The binder covers a mostly helical surface on an Hpt domain-containing protein from Telluribacter, where leucines, methionines and a proline form a hydrophobic patch among charged and polar side chains. It is a minibinder of 65 residues that meets this surface with its second and third helices.

Target sequence: MVPIQFPDALDNTILQELYADDVNYATLMFELFLSEIVPQVYELKQVAEQQNWPLFRQISHKIKPTFGMVGITQMEHWFDKLEAAQDLQSATEIIDVVHTKLAQVLPVIHSAHTHLKSLQDEN

Starting binder: MATEMLEEAEEIFEEIKEKNPDNPKVYFYEAAFDLLLEKAETDPENAEEYYRAILRIVKRFAAQQ

Predicted structure:
């Protein structure tokens, strides 16, 4: 059994627990994070501007645990703050922090996904 | 066969939730389960792949309990 090697910037303990050597499953989950979760993070700003707080909390709650799928463990704190936000100004300030942090890790997530796809092709 | 995989996965996951109501990992696995279900609805040509992944998740979670 050859464990998948993920970039050091990601939490490899969580990633090994989730995926072990299952390249197909890991590839699927990284792809779904990029294609489904990331757009919803960027949707939050528009939802907050529309002041649709039930939808805003629903989206924030839904995506909060999904960062672990790609080995990111520090985002949950910020999504807790998003779920607690009570007005547009505070929500926007937290969203901007989240967007900045996401932009910082996205290149690493893309690199991991590309590596996983190359491992899939070898099989 | 995809429907049978989803039914099996739902039964396993509900049993885990009933037996482990305070387990913080339930929240994470439920989020992954729901994401794959949503994807199966919007991309039905690949639904079997998503249902197979759901079953794998719940079986892996059950083995950890």
């Amino acid at each position: 059994m050859v464990p998948i090697q993920f970039p050091d910037a990601l939490d490899n303990t969580i990633l090994q627990e989730l995926y072990a050597d299952d390249v197909n499953y890991a590839t699927l989950m990284f792809e779904l994070f990029l294609s489904e979760i990331v757009p919803q993070v960027y949707e939050l700003k528009q939802v907050a501007e529309q002041q649709n707080w039930p939808l805003f909390r629903q989206i924030s709650h839904k995506i909060k645990p999904t960062f672990g799928m790609v080995g990111i463990t520090q985002m949950e704190h910020w999504f807790d703050k998003l779920e607690a936000a009570q007005d547009l100004q505070s929500a926007t300030e937290i969203i901007d922090v989240v967007h900045t942090k996401l932009a910082q890790v996205l290149p690493v997530i893309h690199s991991a996904h590309t590596h996983l796809k190359s491992l899939q092709d070898e099989n | 066969m995809a429907t049978e995989m989803l039914e099996e996965a739902e039964e396993i996951f509900e049993e885990i939730k009933e037996k482990n109501p305070d387990n913080p990992k339930v929240y994470f696995y439920e989020a992954a389960f729901d994401l794959l279900l949503e994807k199966a609805e919007t991309d039905p040509e690949n639904a079997e792949e998503y249902y197979r992944a759901i079953l794998r998740i719940v079986k892996r979670f059950a083995a950890q309990q």

All structures and outcomes here come from computed models judged at the interface, and none was measured. Each variant is made from the best design so far and compared with it, and only edits that improve on it are carried forward. Edits always name binder residues.

## L35→H + K39→R

On helix 2, binder L35 lies against target L32, E36, I37 and M69, while binder K39 touches L32 and forms a salt bridge with E36. What does L35→H + K39→R do?

The pair is predicted to be damaging, and the binder can no longer be placed reliably. A polar histidine may suit the hydrophobic patch poorly, though either edit could be responsible.

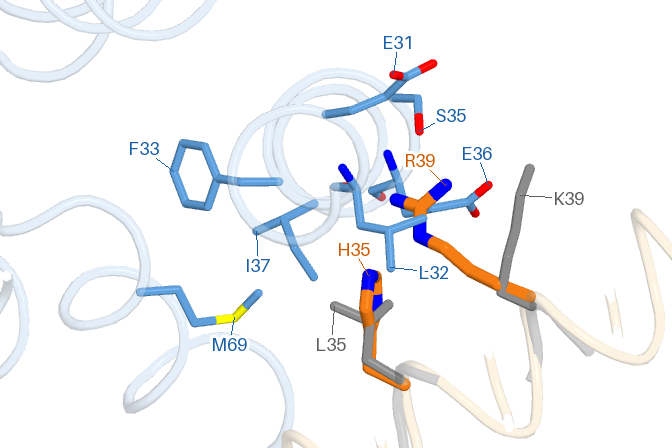
L35→H + K39→R, laid onto the earlier pose near target L32, E36, I37 and M69, with old side chains gray, new ones orange and target residues blue. These views use one predicted model apiece and draw its polar contacts as dashes; the description keeps to bonds found in a majority of the models.

## Y29→W

Binder Y29 only grazes target L18. How does the larger ring of Y29→W fare?

It is predicted to be tolerated, with no gain. Tryptophan settles against L18, but binder Y27 loses its packing with target K64 and P65, so the changes may cancel.

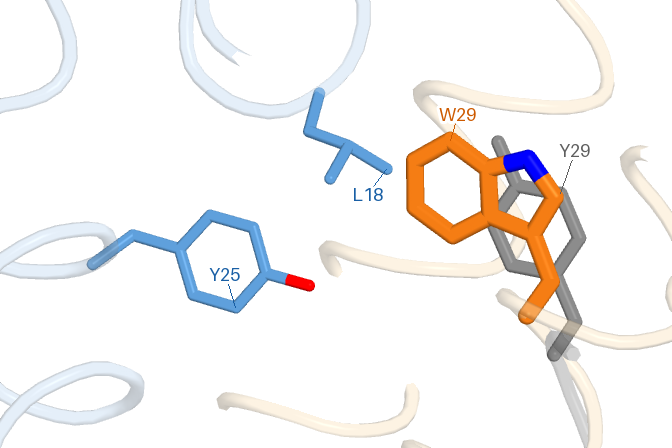
Y29→W beside target L18 and Y25.

## A53→V + R60→Y

On helix 3, binder A53 touches target Y25, and binder R60 rests on target L18 and hydrogen-bonds to its backbone. What follows from A53→V + R60→Y?

The modelled interaction gets weaker, and the complex has no dependable arrangement. Losing arginine's backbone bond is one possible cause.

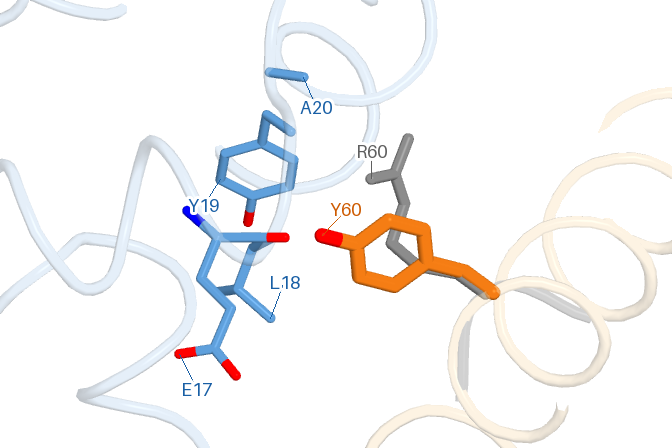
R60→Y, laid onto the earlier pose near target E17, L18, Y19 and A20.

## R60→K

What happens when R60→K swaps the arginine bonded to target L18 for another positive residue?

The modelled interaction stays about as strong. Lysine hydrogen-bonds to the backbone of target Y19 instead, suggesting that another long, flexible donor can do a similar job.

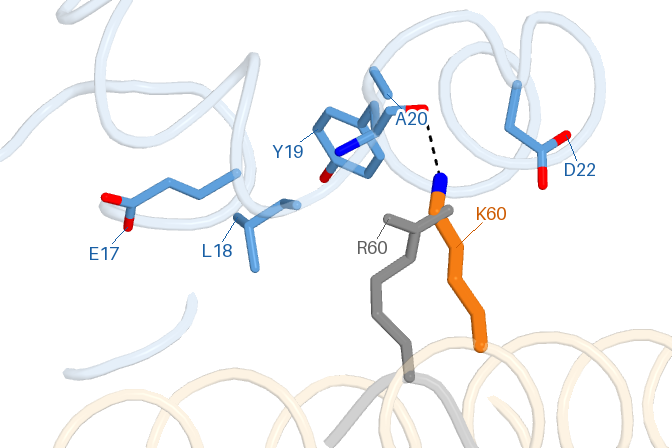
R60→K near target L18, Y19 and D22.

## L36→Y

Binder L36 nestles among target L28, M29 and L32. What is the effect of L36→Y?

This edit is predicted to be damaging. With no trustworthy pose, the new contacts are unknown, but a rigid ring with a polar tip probably fits these hydrophobic neighbours less well than leucine.

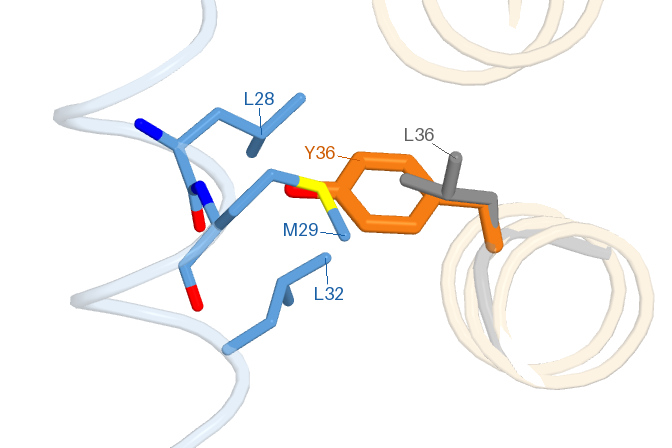
L36→Y, laid onto the earlier pose among target L28, M29 and L32.

## K25→Y + R60→Y

Binder K25 forms a salt bridge with target E17, and binder R60 bonds to the backbone of target L18. What if K25→Y + R60→Y makes both aromatic?

The modelled interaction weakens, and the binder's placement becomes uncertain. R60→Y has now appeared in two losing pairs, which casts suspicion on it without isolating it.

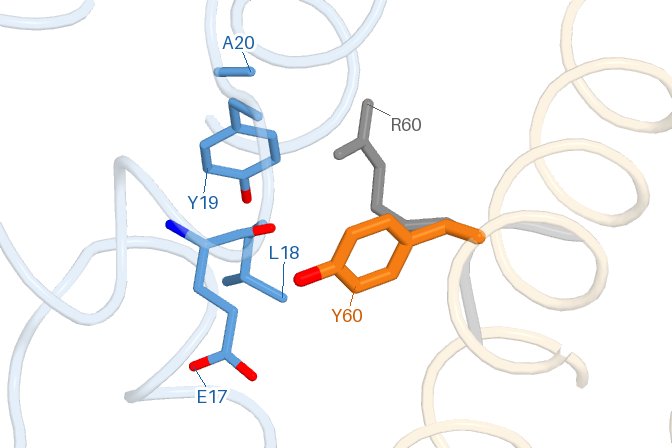
R60→Y, overlaid on the earlier pose beside target E17 to A20.

## F28→Y + I57→T

Binder F28 contacts target L18, P65, G68 and M69, and binder I57 leans on target Y25. What comes of adding a hydroxyl at each site with F28→Y + I57→T?

The modelled interaction gets much stronger, and this becomes the best design so far. Binder Y28 hydrogen-bonds to target E76 and lies against I14, G68, T73 and E76. Binder T57 still touches target Y25 and now hydrogen-bonds to it. Elsewhere, binder Y29 bonds to the backbone of target E17, and binder R60 gains a salt bridge with target D22.

Both new side chains combine packing with a partnered hydroxyl, which plausibly explains the gain, though the credit cannot be divided.

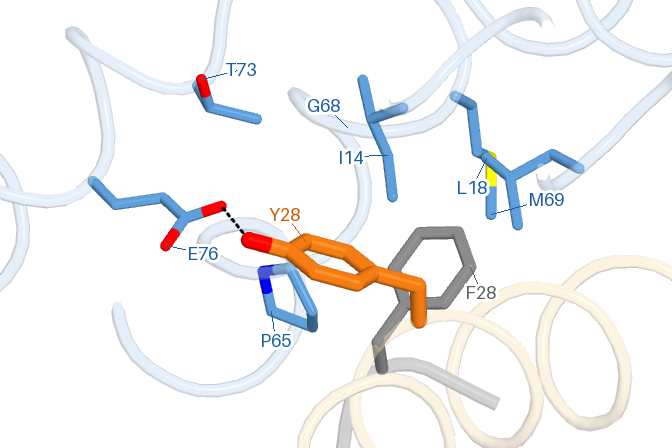
F28→Y among target I14, L18, P65, G68, M69, T73 and E76.

## L36→V + E38→F

Binder L36 now touches target L28 and M29, while binder E38 pairs with the positive charge of target K62. How does L36→V + E38→F compare?

It is predicted to be damaging. The shorter valine hardly reaches M29, and phenylalanine exchanges the salt bridge for contact with target E36. Looser packing and the lost charge pair could both contribute.

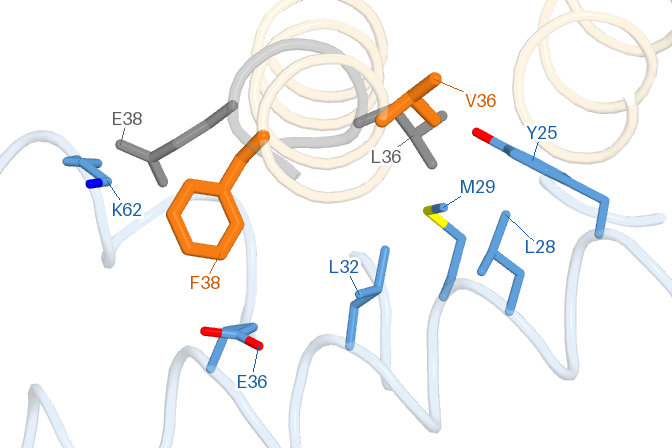
L36→V + E38→F near target L28, M29, E36 and K62.

## E49→Y

Binder E49 makes only glancing contact with target L28. What does E49→Y bring?

The modelled interaction gets weaker. Tyrosine does pack against L28, but binder A53 loses contact with target Y25, and binder L35 with target E36. The added contact may come at the expense of the fit elsewhere.

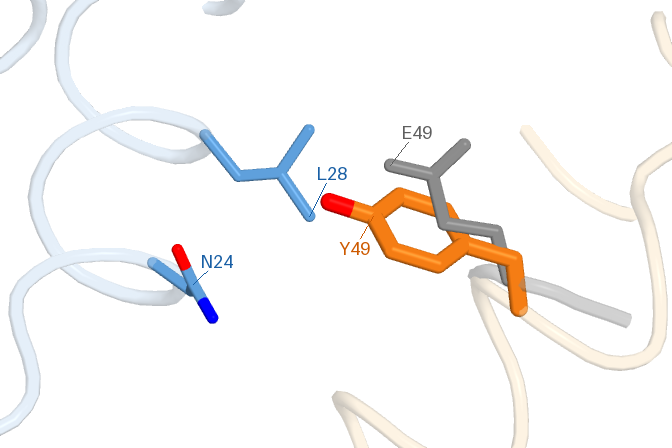
E49→Y beside target N24 and L28.

## A53→L + R60→Q

Binder A53 sits against target Y25, and binder R60 holds both the backbone of target L18 and the charge of D22. Where does A53→L + R60→Q lead?

The variant is predicted to be severely damaging. Leucine merely brushes target L28, glutamine scarcely reaches D22, and binder T57 loses its hydrogen bond to target Y25. A neutral glutamine cannot keep the salt bridge, and the loss of several polar links from helix 3 probably explains the drop.

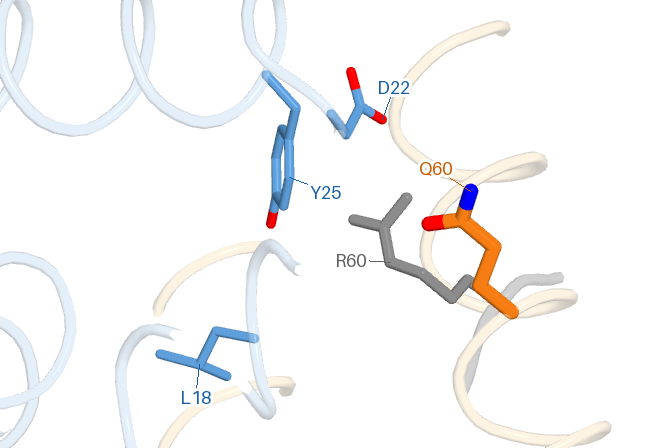
R60→Q near target L18, D22 and Y25.

## L55→E

Binder L55, on helix 3, has no lasting contact with the target. Does the charge introduced by L55→E matter?

The edit is predicted to be tolerated, leaving the best design so far unchanged. A few contacts shift elsewhere, but glutamate also stays clear of the target, which is probably why it makes little difference.

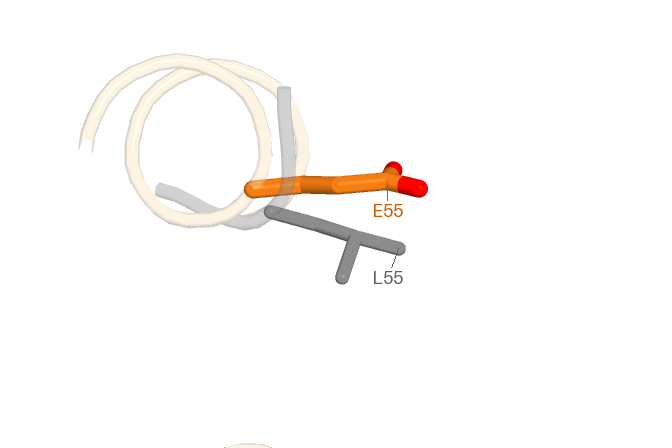
L55→E, with no target residue close enough to draw.

## Y28→F + L36→F

Binder Y28 hydrogen-bonds to target E76 and touches I14, G68 and T73, while binder L36 meets target L28 and M29. What results from Y28→F + L36→F?

The modelled interaction gets far weaker. Binder F28 loses the E76 bond and lies against target L18, G68 and M69. Binder F36 spreads over target Y25, L28, M29 and L32, while binder R60 loses its salt bridge with target D22. The missing hydroxyl is a likely cause, although extra bulk at position 36 may also disturb the fit.

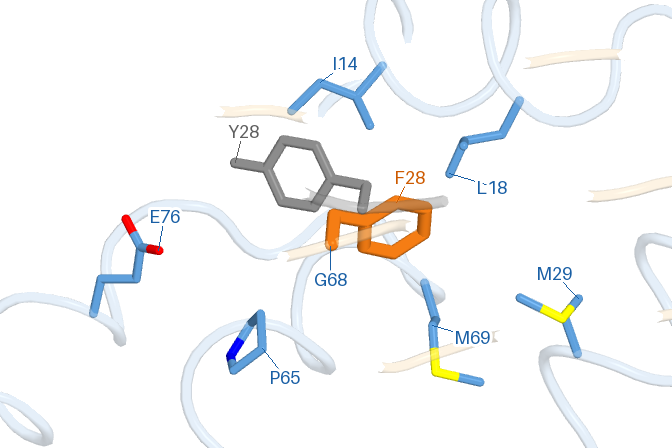
Y28→F among target I14, L18, G68, M69 and E76.

## K25→Y + E49→F

Binder K25 lies along target E17 and forms a salt bridge with it, and binder E49 just skims target L28. What do the two rings of K25→Y + E49→F do?

They are predicted to be advantageous, and both are carried forward. Binder Y25 covers target I14 and E17, and binder F49 rests on target L28, although binder Y50 and A53 lose some packing. Burying more hydrophobic surface may outweigh the lost salt bridge. Neither edit is tested alone, but the result suggests that K25→Y was not the main trouble in its earlier pairing with R60→Y.

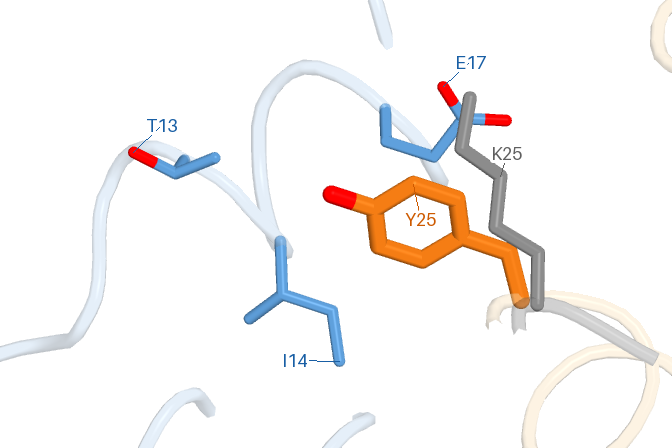
K25→Y beside target T13, I14 and E17.

## L36→H + R60→M

In the best design so far, binder L36 contacts target M29, and binder R60 only lightly touches target L18, Y19 and A20. How does L36→H + R60→M turn out?

A weaker modelled interaction results. Histidine keeps the M29 contact and hydrogen-bonds to target Y25, and methionine lies against Y19, so the contacts do not explain the loss. Burying a polar ring, or removing a positive charge near acidic target residues, might be the cost.

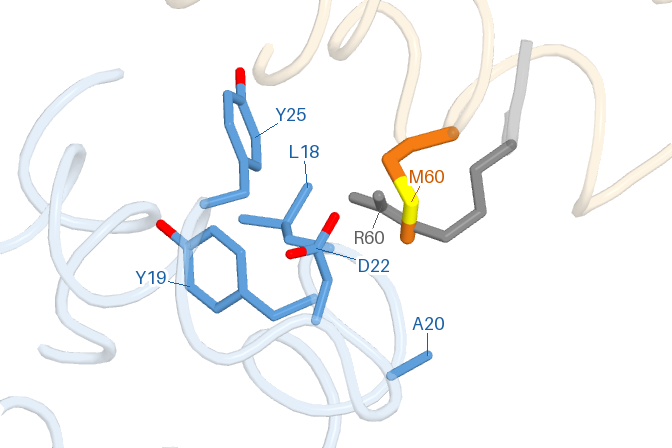
R60→M near target L18, Y19, A20 and D22.

## Q64→S

Binder Q64, in a loop at the end of the chain, is only just in touch with target E17. What happens when Q64→S shortens it?

The modelled interaction gets stronger, and the serine is kept. It hydrogen-bonds to E17, while binder R60 regains packing against target L18. This gain belongs to a single edit, perhaps because a short side chain gives up little freedom in forming its bond.

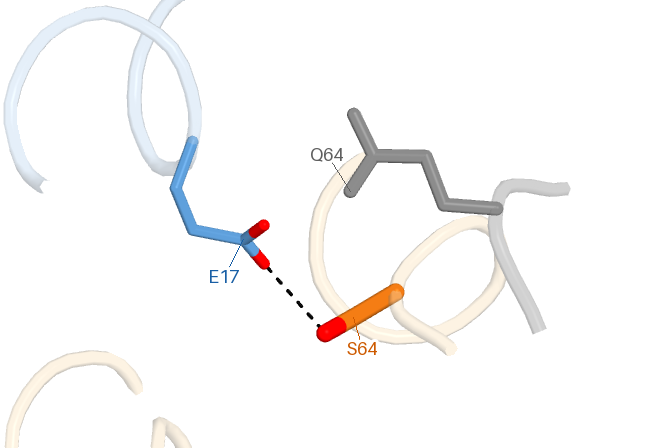
Q64→S beside target E17.

## Y27→K + A53→Y

Binder Y27 rests on target P65, and binder A53 has slight contact with target Y25 and L28. What is the effect of Y27→K + A53→Y?

The pair is predicted to be tolerated, but is not carried forward. Lysine keeps the P65 contact and adds a salt bridge with target E76, while tyrosine reaches target N24, Y25 and L28. Binder R60 loses its packing with target L18, which may offset these additions, though the contacts give no clear explanation.

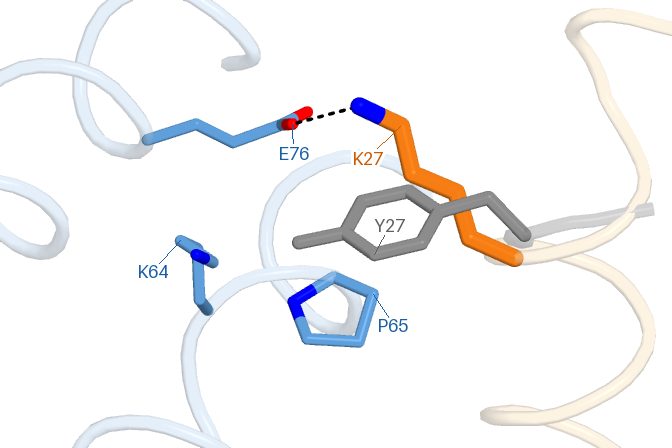
Y27→K near target K64, P65 and E76.

## Y29→N

Binder Y29 now lies against target E17 and L18 and hydrogen-bonds to both the backbone and side chain of E17. How does the smaller polar group of Y29→N fare?

The edit is predicted to be damaging. Asparagine loses both bonds and keeps only a faint contact with L18, and binder S64 also loses its bond to E17. This site seems to need the reach of a large side chain, consistent with the earlier tolerance of tryptophan.

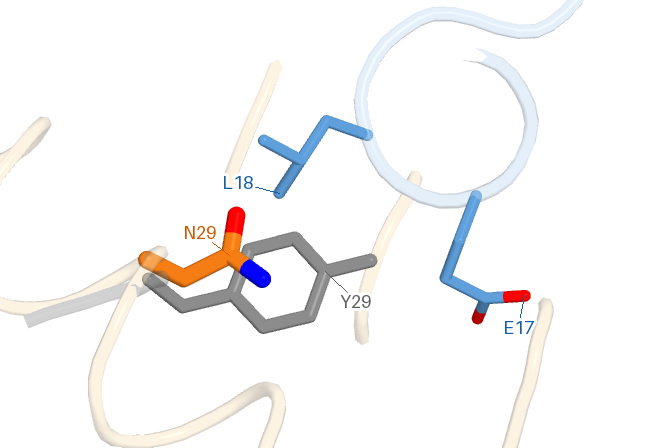
Y29→N beside target E17 and L18.

## E7→K + T42→S

Neither binder E7 on helix 1 nor binder T42 on helix 2 touches the target consistently. What does E7→K + T42→S change?

The modelled interaction is essentially unchanged, and the edits are set aside. Neither new residue engages the target, which probably explains why even a charge reversal has little effect.

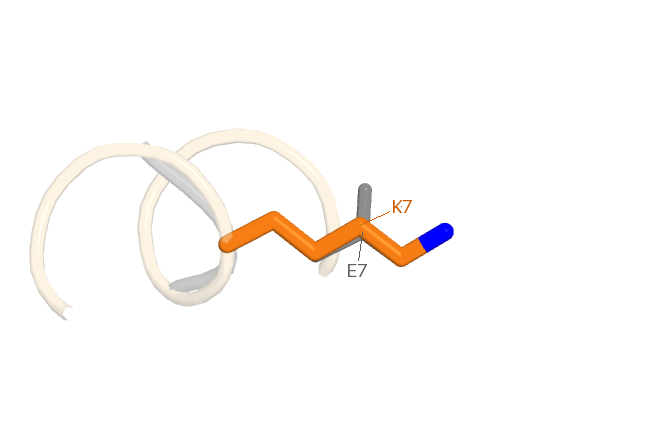
E7→K, with no target residue near enough to show.

## What the predictions favor

The best design overall carries K25→Y + F28→Y + E49→F + I57→T + Q64→S. Its interface is predicted with confidence, and its modelled interaction is much stronger than that of the starting binder.

Final binder: MATEMLEEAEEIFEEIKEKNPDNPYVYYYEAAFDLLLEKAETDPENAEFYYRAILRTVKRFAASQ

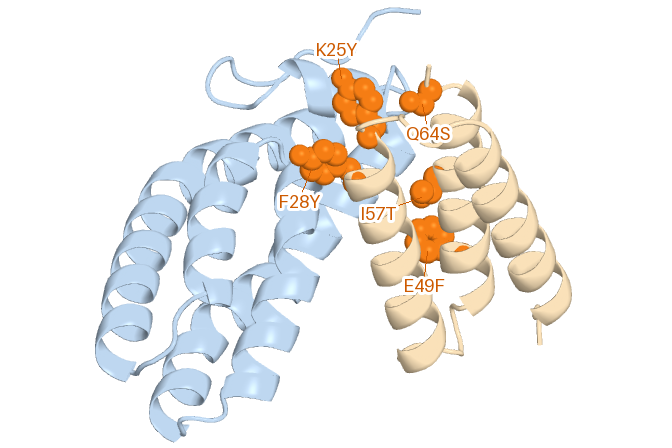
The whole final complex, with the target pale blue, the binder pale orange and side chains that differ from the start as orange spheres.

The predictions favor tyrosines early in binder helix 2. Y28 packs near target I14, L18, P65 and G68 and bonds to E76, Y29 bonds to target E17, and binder Y25 covers target I14 and E17. Further along, binder L35 and L36 meet the hydrophobic target residues M29, L32 and M69, flanked by salt bridges from binder E38 to target K62 and from binder K39 to target E36.

From helix 3 onward, they favor a nonpolar ring at binder position 49 against target L28, and small hydroxyl side chains at 57 and 64 to bond with target Y25 and E17. Long, positive side chains suit binder positions 56 and 60, near target D22 and E17. Of the retained edits, only Q64→S is shown to help on its own.

The models argue against shortening binder Y29, putting tyrosine at 49, or replacing binder L36. Removing the hydroxyl at 28, the leucine at 35, or the charge at 38 or 60 also looks unfavorable, though that evidence comes from paired edits. Edits away from the interface offer little, and extra contact alone is not enough: the predictions favor side chains that add packing or a hydrogen bond while preserving the polar links to target E17, D22, Y25 and E76.